# Mutating a minibinder against a transthyretin-like domain

The target is a transthyretin/hydroxyisourate hydrolase domain-containing protein, and the sequence used may cover just one domain of it.

Target sequence: MKLVVSVMDGTNGQPADGLSVRLEQFGLDGWRRIWKGITGEDGRSGCAVSPGEIDGFSRLTLETDRYFATLGLRPFYSHITVELSGGEPHDRQELSVVLTPHGYVVCGAG

The site spans the target's strand residues T81–E83, Q93, L95, S96 and G103–A109, along with loop residues F76, Y77, H102 and G110. The binder has 78 residues.

Starting binder: NSDEIILVRVIARLRARNFLLQIGVPMKKSELPGIYDFVRENLKQQYIAKGGEEEKFEEFEEMLKKDGMEITIEAEPN

In silico complex, binder last:
Amino acid sequence: MKLVVSVMDGTNGQPADGLSVRLEQFGLDGWRRIWKGITGEDGRSGCAVSPGEIDGFSRLTLETDRYFATLGLRPFYSHITVELSGGEPHDRQELSVVLTPHGYVVCGAG
Amino acid sequence: NSDEIILVRVIARLRARNFLLQIGVPMKKSELPGIYDFVRENLKQQYIAKGGEEEKFEEFEEMLKKDGMEITIEAEPN
């Protein structure tokens, strides 16, 4: 499966460039990071994920506190954490995000 | 305290169709009774943005409820 995250900065209407994201899987030893990325000038980042890596308890975390800190802003929230659905046979998972310091919206579809 | 600002996270998910809408927003506790209308409006806008016909949104909404859409509301002190 291919995971793609597309992020828009709602404060200026531009793609969120330079936003760090991480994908983690819950195992016997707790949460393990299985991928780390950064959004580019188009606000996008992505990776290939095997079905076994998203089965059960996987999460995607957007490091929004760091992103807003580089802009000199203090958000009401520190991170966006999204639980990924496991066990579904898809070729692609895409998440669309709009964020501001005061809130966010995440929309996902296959 | 009804004027207290809390962070509200709303998660509307239908796993069988790989659908997710997750919203994080600060709001006053007095505004919580309107949270479902806020979620519904966001869901409607996403439906239209993906090519849905506005006049058919109620039919789509009933389909989601029948298919077992899960809605979780989480509130945090800050």
């Amino acid at each position: 499966m291919k995971l793609v995250v597309s992020v828009m900065d709602g404060t200026n209407g531009q793609p969120a460039d330079g936003l760090s994201v991480r994908l983690e899987q819950f195992g016997l030893d707790g949460w393990r990071r299985i991928w780390k990325g950064i959004t580019g000038e188009d606000g996008r980042s992505g990776c290939a994920v095997s079905p076994g890596e998203i089965d059960g308890f996987s999460r995607l975390t957007l490091e929004t506190d760091r992103y807003f800190a580089t802009l000199g802003l203090r958000p009401f929230y520190s991170h966006i954490t999204v639980e990924l659905s496991g066990g579904e046979p898809h070729d692609r998972q895409e998440l669309s995000v709009v964020l501001t310091p005061h809130g966010y919206v995440v929309c996902g579809a296959g | 305290n009804s004027d207290e600002i809390i962070l509200v996270r709303v998660i509307a998910r239908l796993r069988a169709r790989n659908f997710l809408l997750q919203i994080g927003v600060p709001m006053k506790k007095s505004e919580l009774p309107g949270i479902y209308d806020f979620v519904r409006e966001n869901l409607k806008q996403q439906y239209i943005a993906k090519g849905g016909e506005e006049e058919k949104f109620e039919e789509f909404e009933e389909m989601l409820k029948k298919d077992g859409m899960e809605i979780t509301i989480e509130a945090e002190p800050n």

Every structure and binding effect below is computed, and however believable, none has been measured. Each design is compared with the baseline, the best design up to that point. All mutations are in the binder.

## Q22R/P26F

On the binder's second strand, Q22 hydrogen-bonds to target Y104 and the T81 backbone, and pairs backbone to backbone with V106. P26 rests against target F76 and H102. Predicted affinity falls sharply, and no reliable complex emerges. Arginine may fit the glutamine's hydrogen bonds poorly, though the bulkier F26 could also contribute.

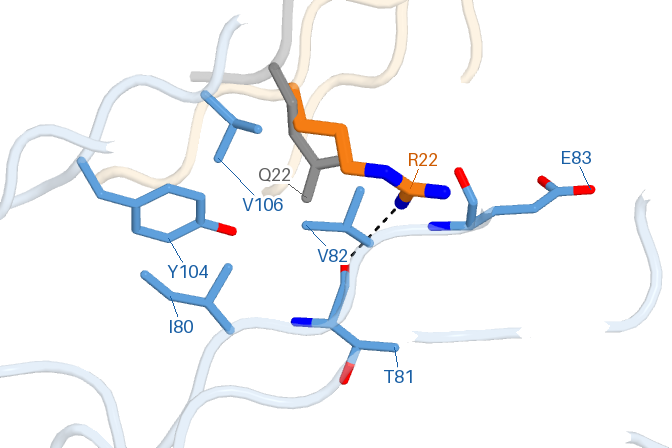
Q22R near target T81, Y104 and V106, with the old side chain gray, the new one orange and target residues blue. Only one of the repeated predictions is pictured each time, with dashes for its possible hydrogen bonds; the text follows the consensus of the predictions, so the two can differ.

## L7I/F19Y

L7, on the first strand, grazes target F76 and Y77, while F19, on the second, only brushes target G108. This pair lowers predicted affinity and leaves the binding mode uncertain. Such faint original contacts do not explain the loss.

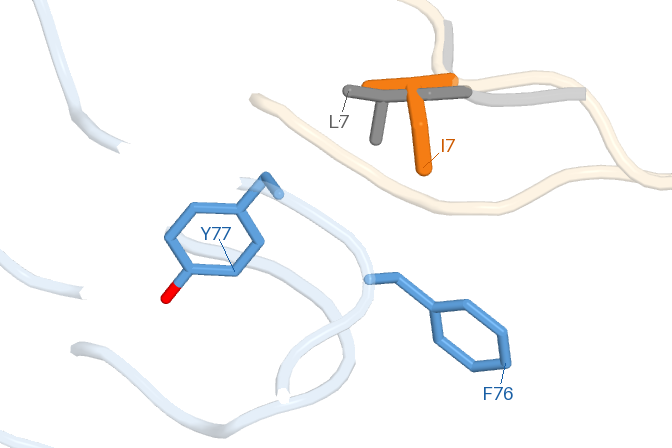
L7I beside target F76 and Y77.

## R9Y/Q22R

First-strand R9 lies lightly against target T81 and Y104, the same residues Q22 hydrogen-bonds to. Predicted affinity drops steeply, with no dependable placement of the binder. Q22R is shared with the earlier large loss, which makes it the suspect, although it is not tested alone.

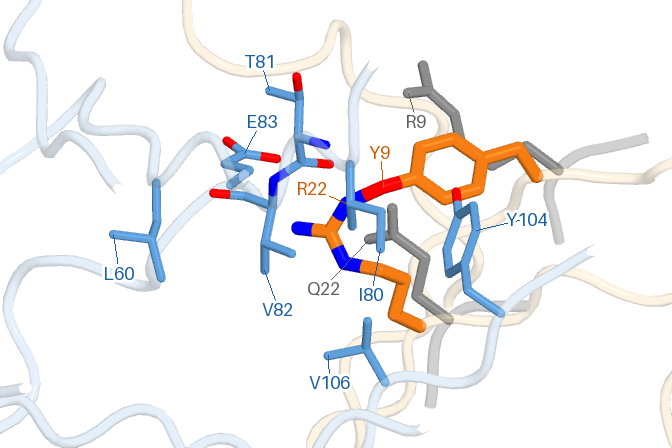
R9Y/Q22R laid onto the earlier pose, near target T81, E83, Y104 and V106.

## A16Y/G24P

A16, on the first strand, has no lasting target contact. G24, on the second, pairs its backbone with target Y104. The result is a large fall in predicted affinity and no credible pose. Proline lacks an amide hydrogen and probably disrupts the strand pairing, though Y16 may share the blame.

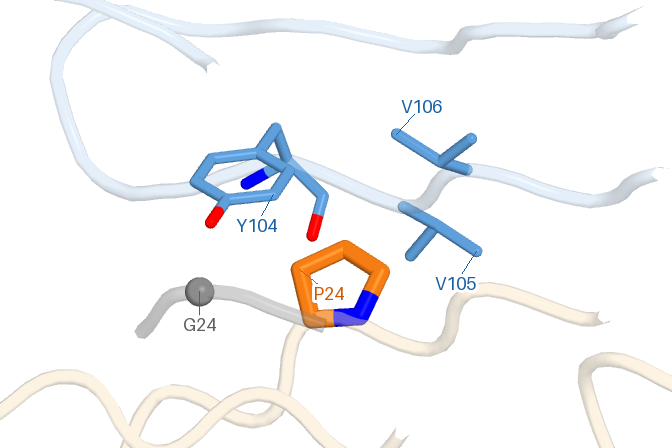
G24P laid onto the earlier pose, beside target Y104, V105 and V106.

## I5D

I5 sits in the N-terminal loop without steady contact with the target. Predicted affinity rises, and I5D enters the baseline. D5 now lies against target F76. Aspartate is an unusual partner for an aromatic ring, so the benefit may come from how the loop settles.

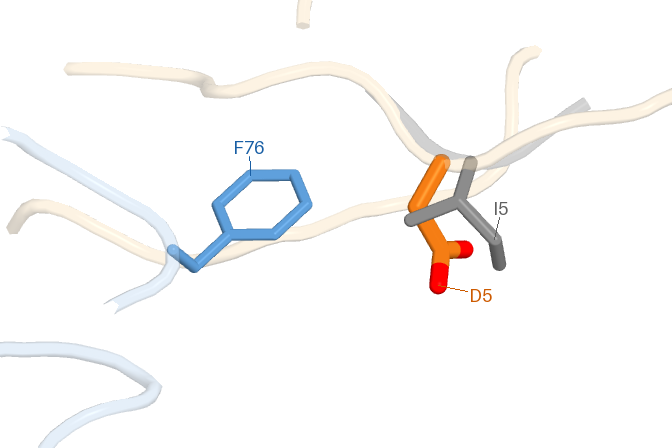
I5D next to target F76.

## D5I/L21Y

This design reverses the mutation at D5, which touches target F76, and enlarges second-strand L21, which skims target V105, V106 and C107. Predicted affinity falls. Y21 packs against V105 and C107, but binder I5 and L7 both lose their hold on F76. Undoing I5D could account for the loss, leaving tyrosine's own effect unclear.

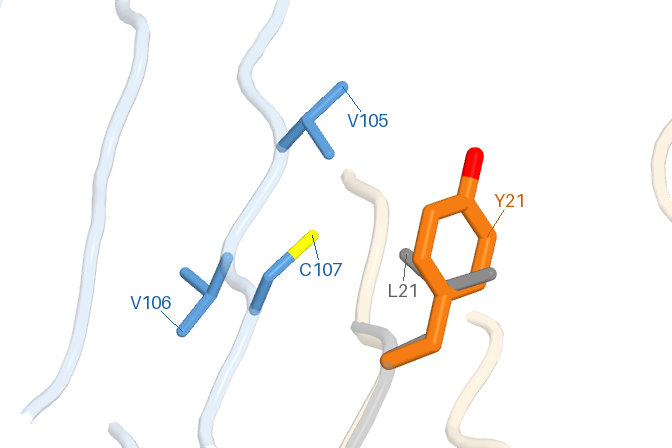
L21Y alongside target V105, V106 and C107.

## G24V

G24 has no side chain and meets target Y104 through backbone hydrogen bonding. With valine here, predicted affinity plummets and the complex is poorly defined. Together with the proline design, this suggests that the position needs glycine's small size or conformational freedom.

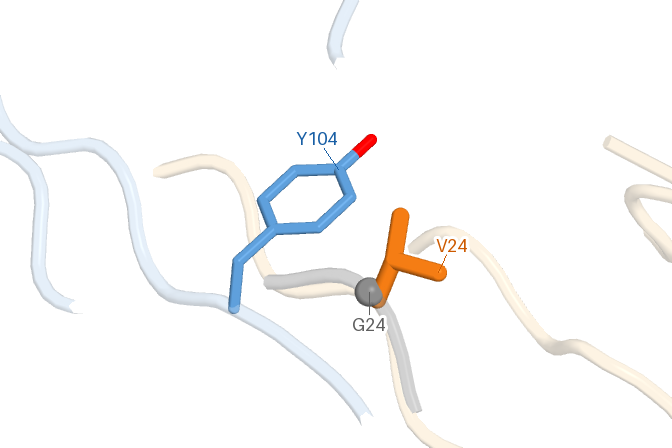
G24V next to target Y104.

## L7A/R13Q

In the current baseline, L7 packs against target F76 and Y77, and first-strand R13 hydrogen-bonds to the target E83 backbone. A steep fall in predicted affinity follows, without a trustworthy pose. Alanine probably covers too little of the aromatic pair, but the effect of Q13 cannot be separated.

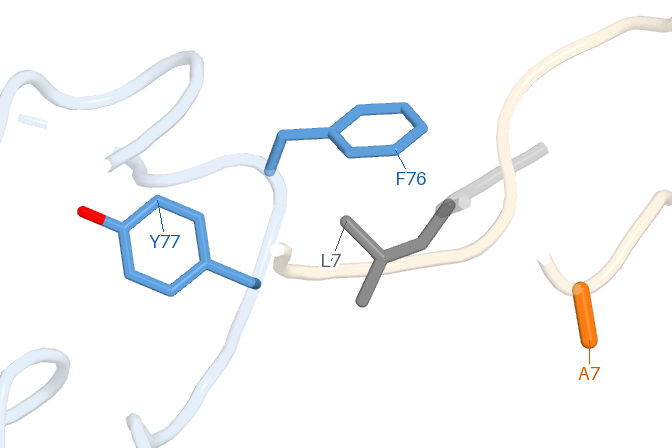
L7A laid onto the earlier pose, by target F76 and Y77.

## Q22N

Q22 links target T81, Y104 and V106, and asparagine keeps its amide on a side chain one methylene shorter. Predicted affinity falls heavily, and the binder finds no convincing position. Since both the shorter amide and the longer, charged arginine appear in large losses, this spot likely needs glutamine's particular reach and hydrogen-bonding pattern.

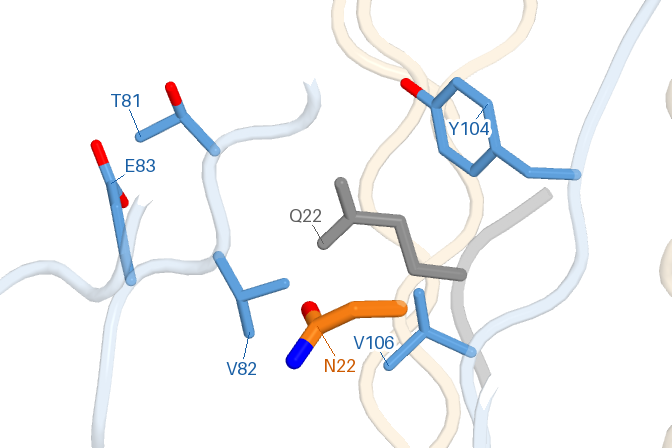
Q22N among target T81, V82, E83, Y104 and V106.

## R13T/F19Q

R13 reaches the backbone of target E83, and F19 sits at the edge of target G108. The design has lower predicted affinity. T13 makes no persistent contact, while Q19 still grazes G108. Either the missing hydrogen bond or the missing aromatic ring could matter.

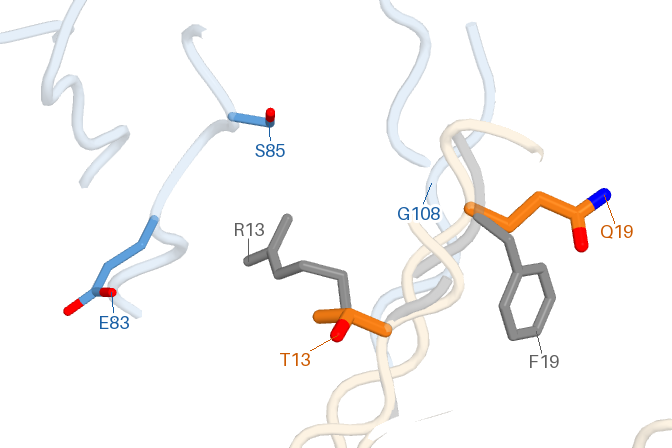
R13T/F19Q with target E83, S85 and G108.

## D5P/I23P

D5 contacts target F76, and I23, in the middle of the second strand, leans on target V105. Predicted affinity falls a long way, and no clear binding mode remains. A proline between Q22 and G24 plausibly distorts the paired strand, though P5 also removes a favorable aspartate.

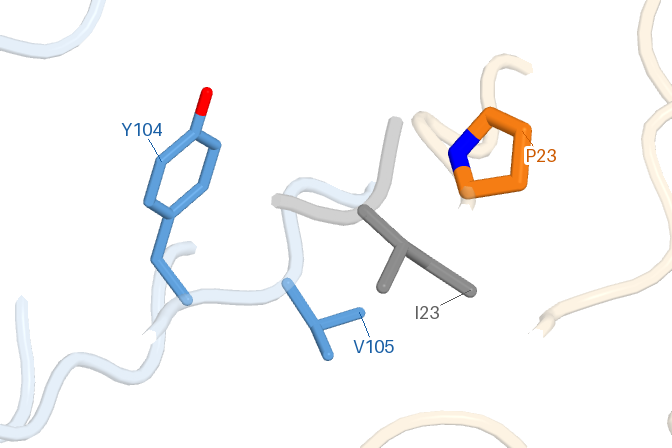
I23P beside target Y104 and V105.

## L7I/R13K

L7 covers target F76 and Y77, and R13 bonds to the target E83 backbone. Both replacements are conservative. Predicted affinity rises sharply, making this the new baseline. I7 keeps F76, K13 has no steady target contact, and binder N18 gains a hydrogen bond to target H90.

These contacts hardly explain so large a gain. Isoleucine's β-branching may favor the strand, but neither mutation is isolated, and L7I lost ground earlier with F19Y. Evidently the R13 hydrogen bond is dispensable here.

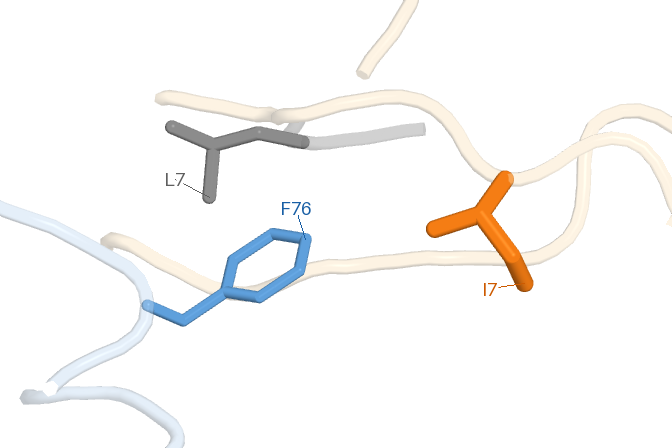
L7I at target F76, with the old binder laid onto the new pose.

## I11V/V25S

First-strand I11 just reaches target Y104, and second-strand V25 brushes target H102 and G103. Predicted affinity goes up, and both mutations are carried forward. V11 lightly touches target Y77 and Y104, the S25 backbone hydrogen-bonds to Y77, and binder R9 now packs against Y77 too. Binder N18 loses its H90 bond, and I23 its packing on target V105. The smaller side chains may jointly let the binder close around Y77.

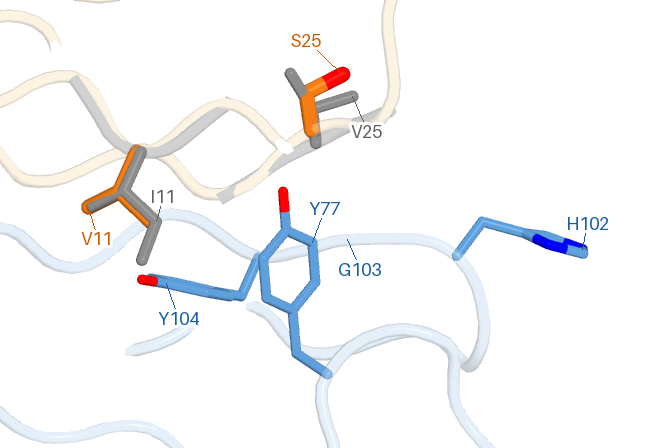
I11V/V25S near target Y77, H102, G103 and Y104.

## R9V

R9 now hydrogen-bonds to the target F76 backbone and lies along both F76 and Y77. Valine brings predicted affinity down. V9 retains only the packing on F76, suggesting that arginine serves twice, with a long chain to cover the rings and a polar tip to reach the backbone.

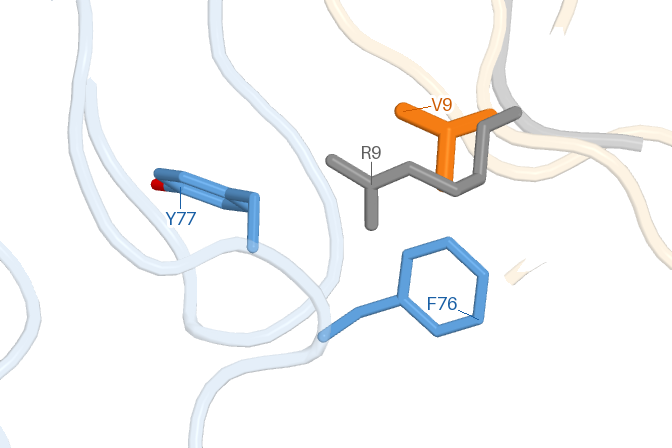
R9V against target F76 and Y77.

## L21A

L21 makes only glancing contact with target V105, V106 and C107. The fall in predicted affinity is large, and the binder's placement becomes unreliable. The light contacts alone do not account for this. Leucine may shield the strand pairing or support the binder's own fold.

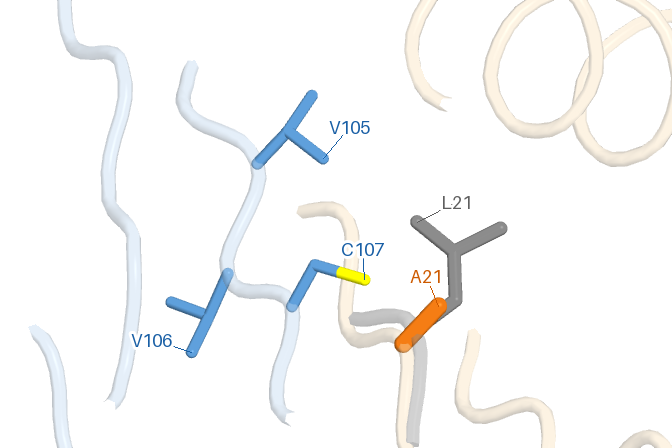
L21A facing target V105, V106 and C107.

## E4D/Q46A

E4, in the N-terminal loop, has no regular target contact, while Q46, on the first helix, rests on target C107. Predicted affinity is essentially unchanged, and the baseline stays. D4 remains unengaged, A46 only grazes C107, and binder L20 gains packing on target G108. The Q46 contact seems minor or easily compensated.

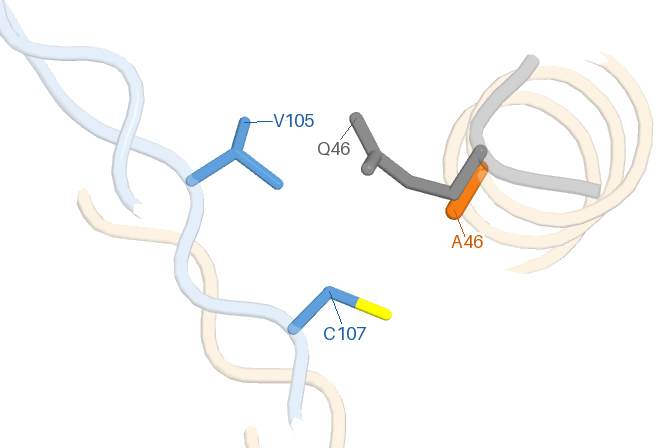
Q46A near target V105 and C107.

## N18T/F19Y

N18, in the loop before the second strand, packs against target G110 and shares a backbone hydrogen bond with it. F19 now packs on target C107. Predicted affinity falls markedly, and no well-supported complex forms. Threonine may strain the turn, or tyrosine's hydroxyl may suit the position poorly. Both designs containing F19Y lose ground, but neither isolates it.

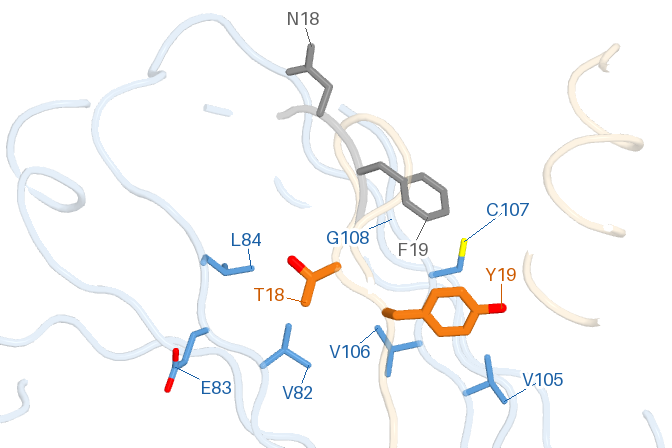
N18T/F19Y laid onto the earlier pose, near target V82–L84 and V105–G108.

## The best design

The best design carries I5D/L7I/I11V/R13K/V25S. Its predicted affinity is far above that of the start, and its interface is modelled with confidence.

Final binder: NSDEDIIVRVVAKLRARNFLLQIGSPMKKSELPGIYDFVRENLKQQYIAKGGEEEKFEEFEEMLKKDGMEITIEAEPN

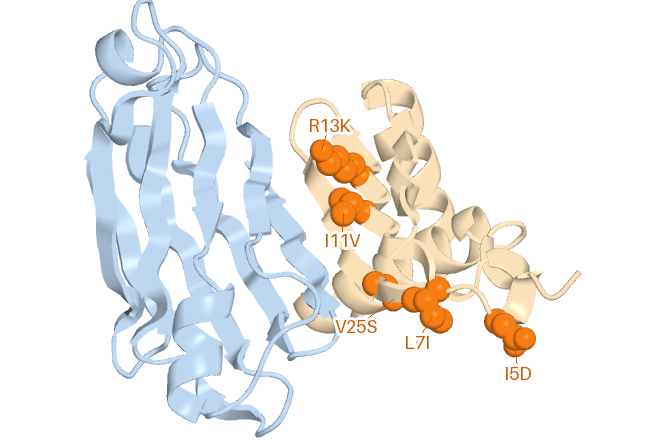
The whole final complex, with the target pale blue, the binder pale orange and side chains that differ from the start as orange spheres.

## What this target wants

The predictions favor a binder strand paired with the target's Y104–G110 stretch, through binder G24, Q22, L20 and N18 opposite Y104, V106, G108 and G110. Single mutations argue for glutamine at 22, glycine at 24 and more bulk than alanine at 21. In the final model, L20 supplies hydrophobic packing on target V82, L95 and V106, F19 covers C107, and R15 bonds to the E83 backbone.

The second anchor is target F76 and Y77. Binder I7, R9, P26 and N78 pack on F76, while the backbones of V10 and S25 hydrogen-bond to Y77. Here the predictions prefer a long hydrogen-bond donor at 9 and aspartate over isoleucine at 5. I7 with K13, and V11 with S25, are supported only as pairs.

The predictions disfavor changing the length of Q22, adding bulk at G24 and trimming R9 or L21. Prolines at 23 or 24, alanine at 7 and tyrosine at 19 also look best avoided, although each is seen only alongside another mutation.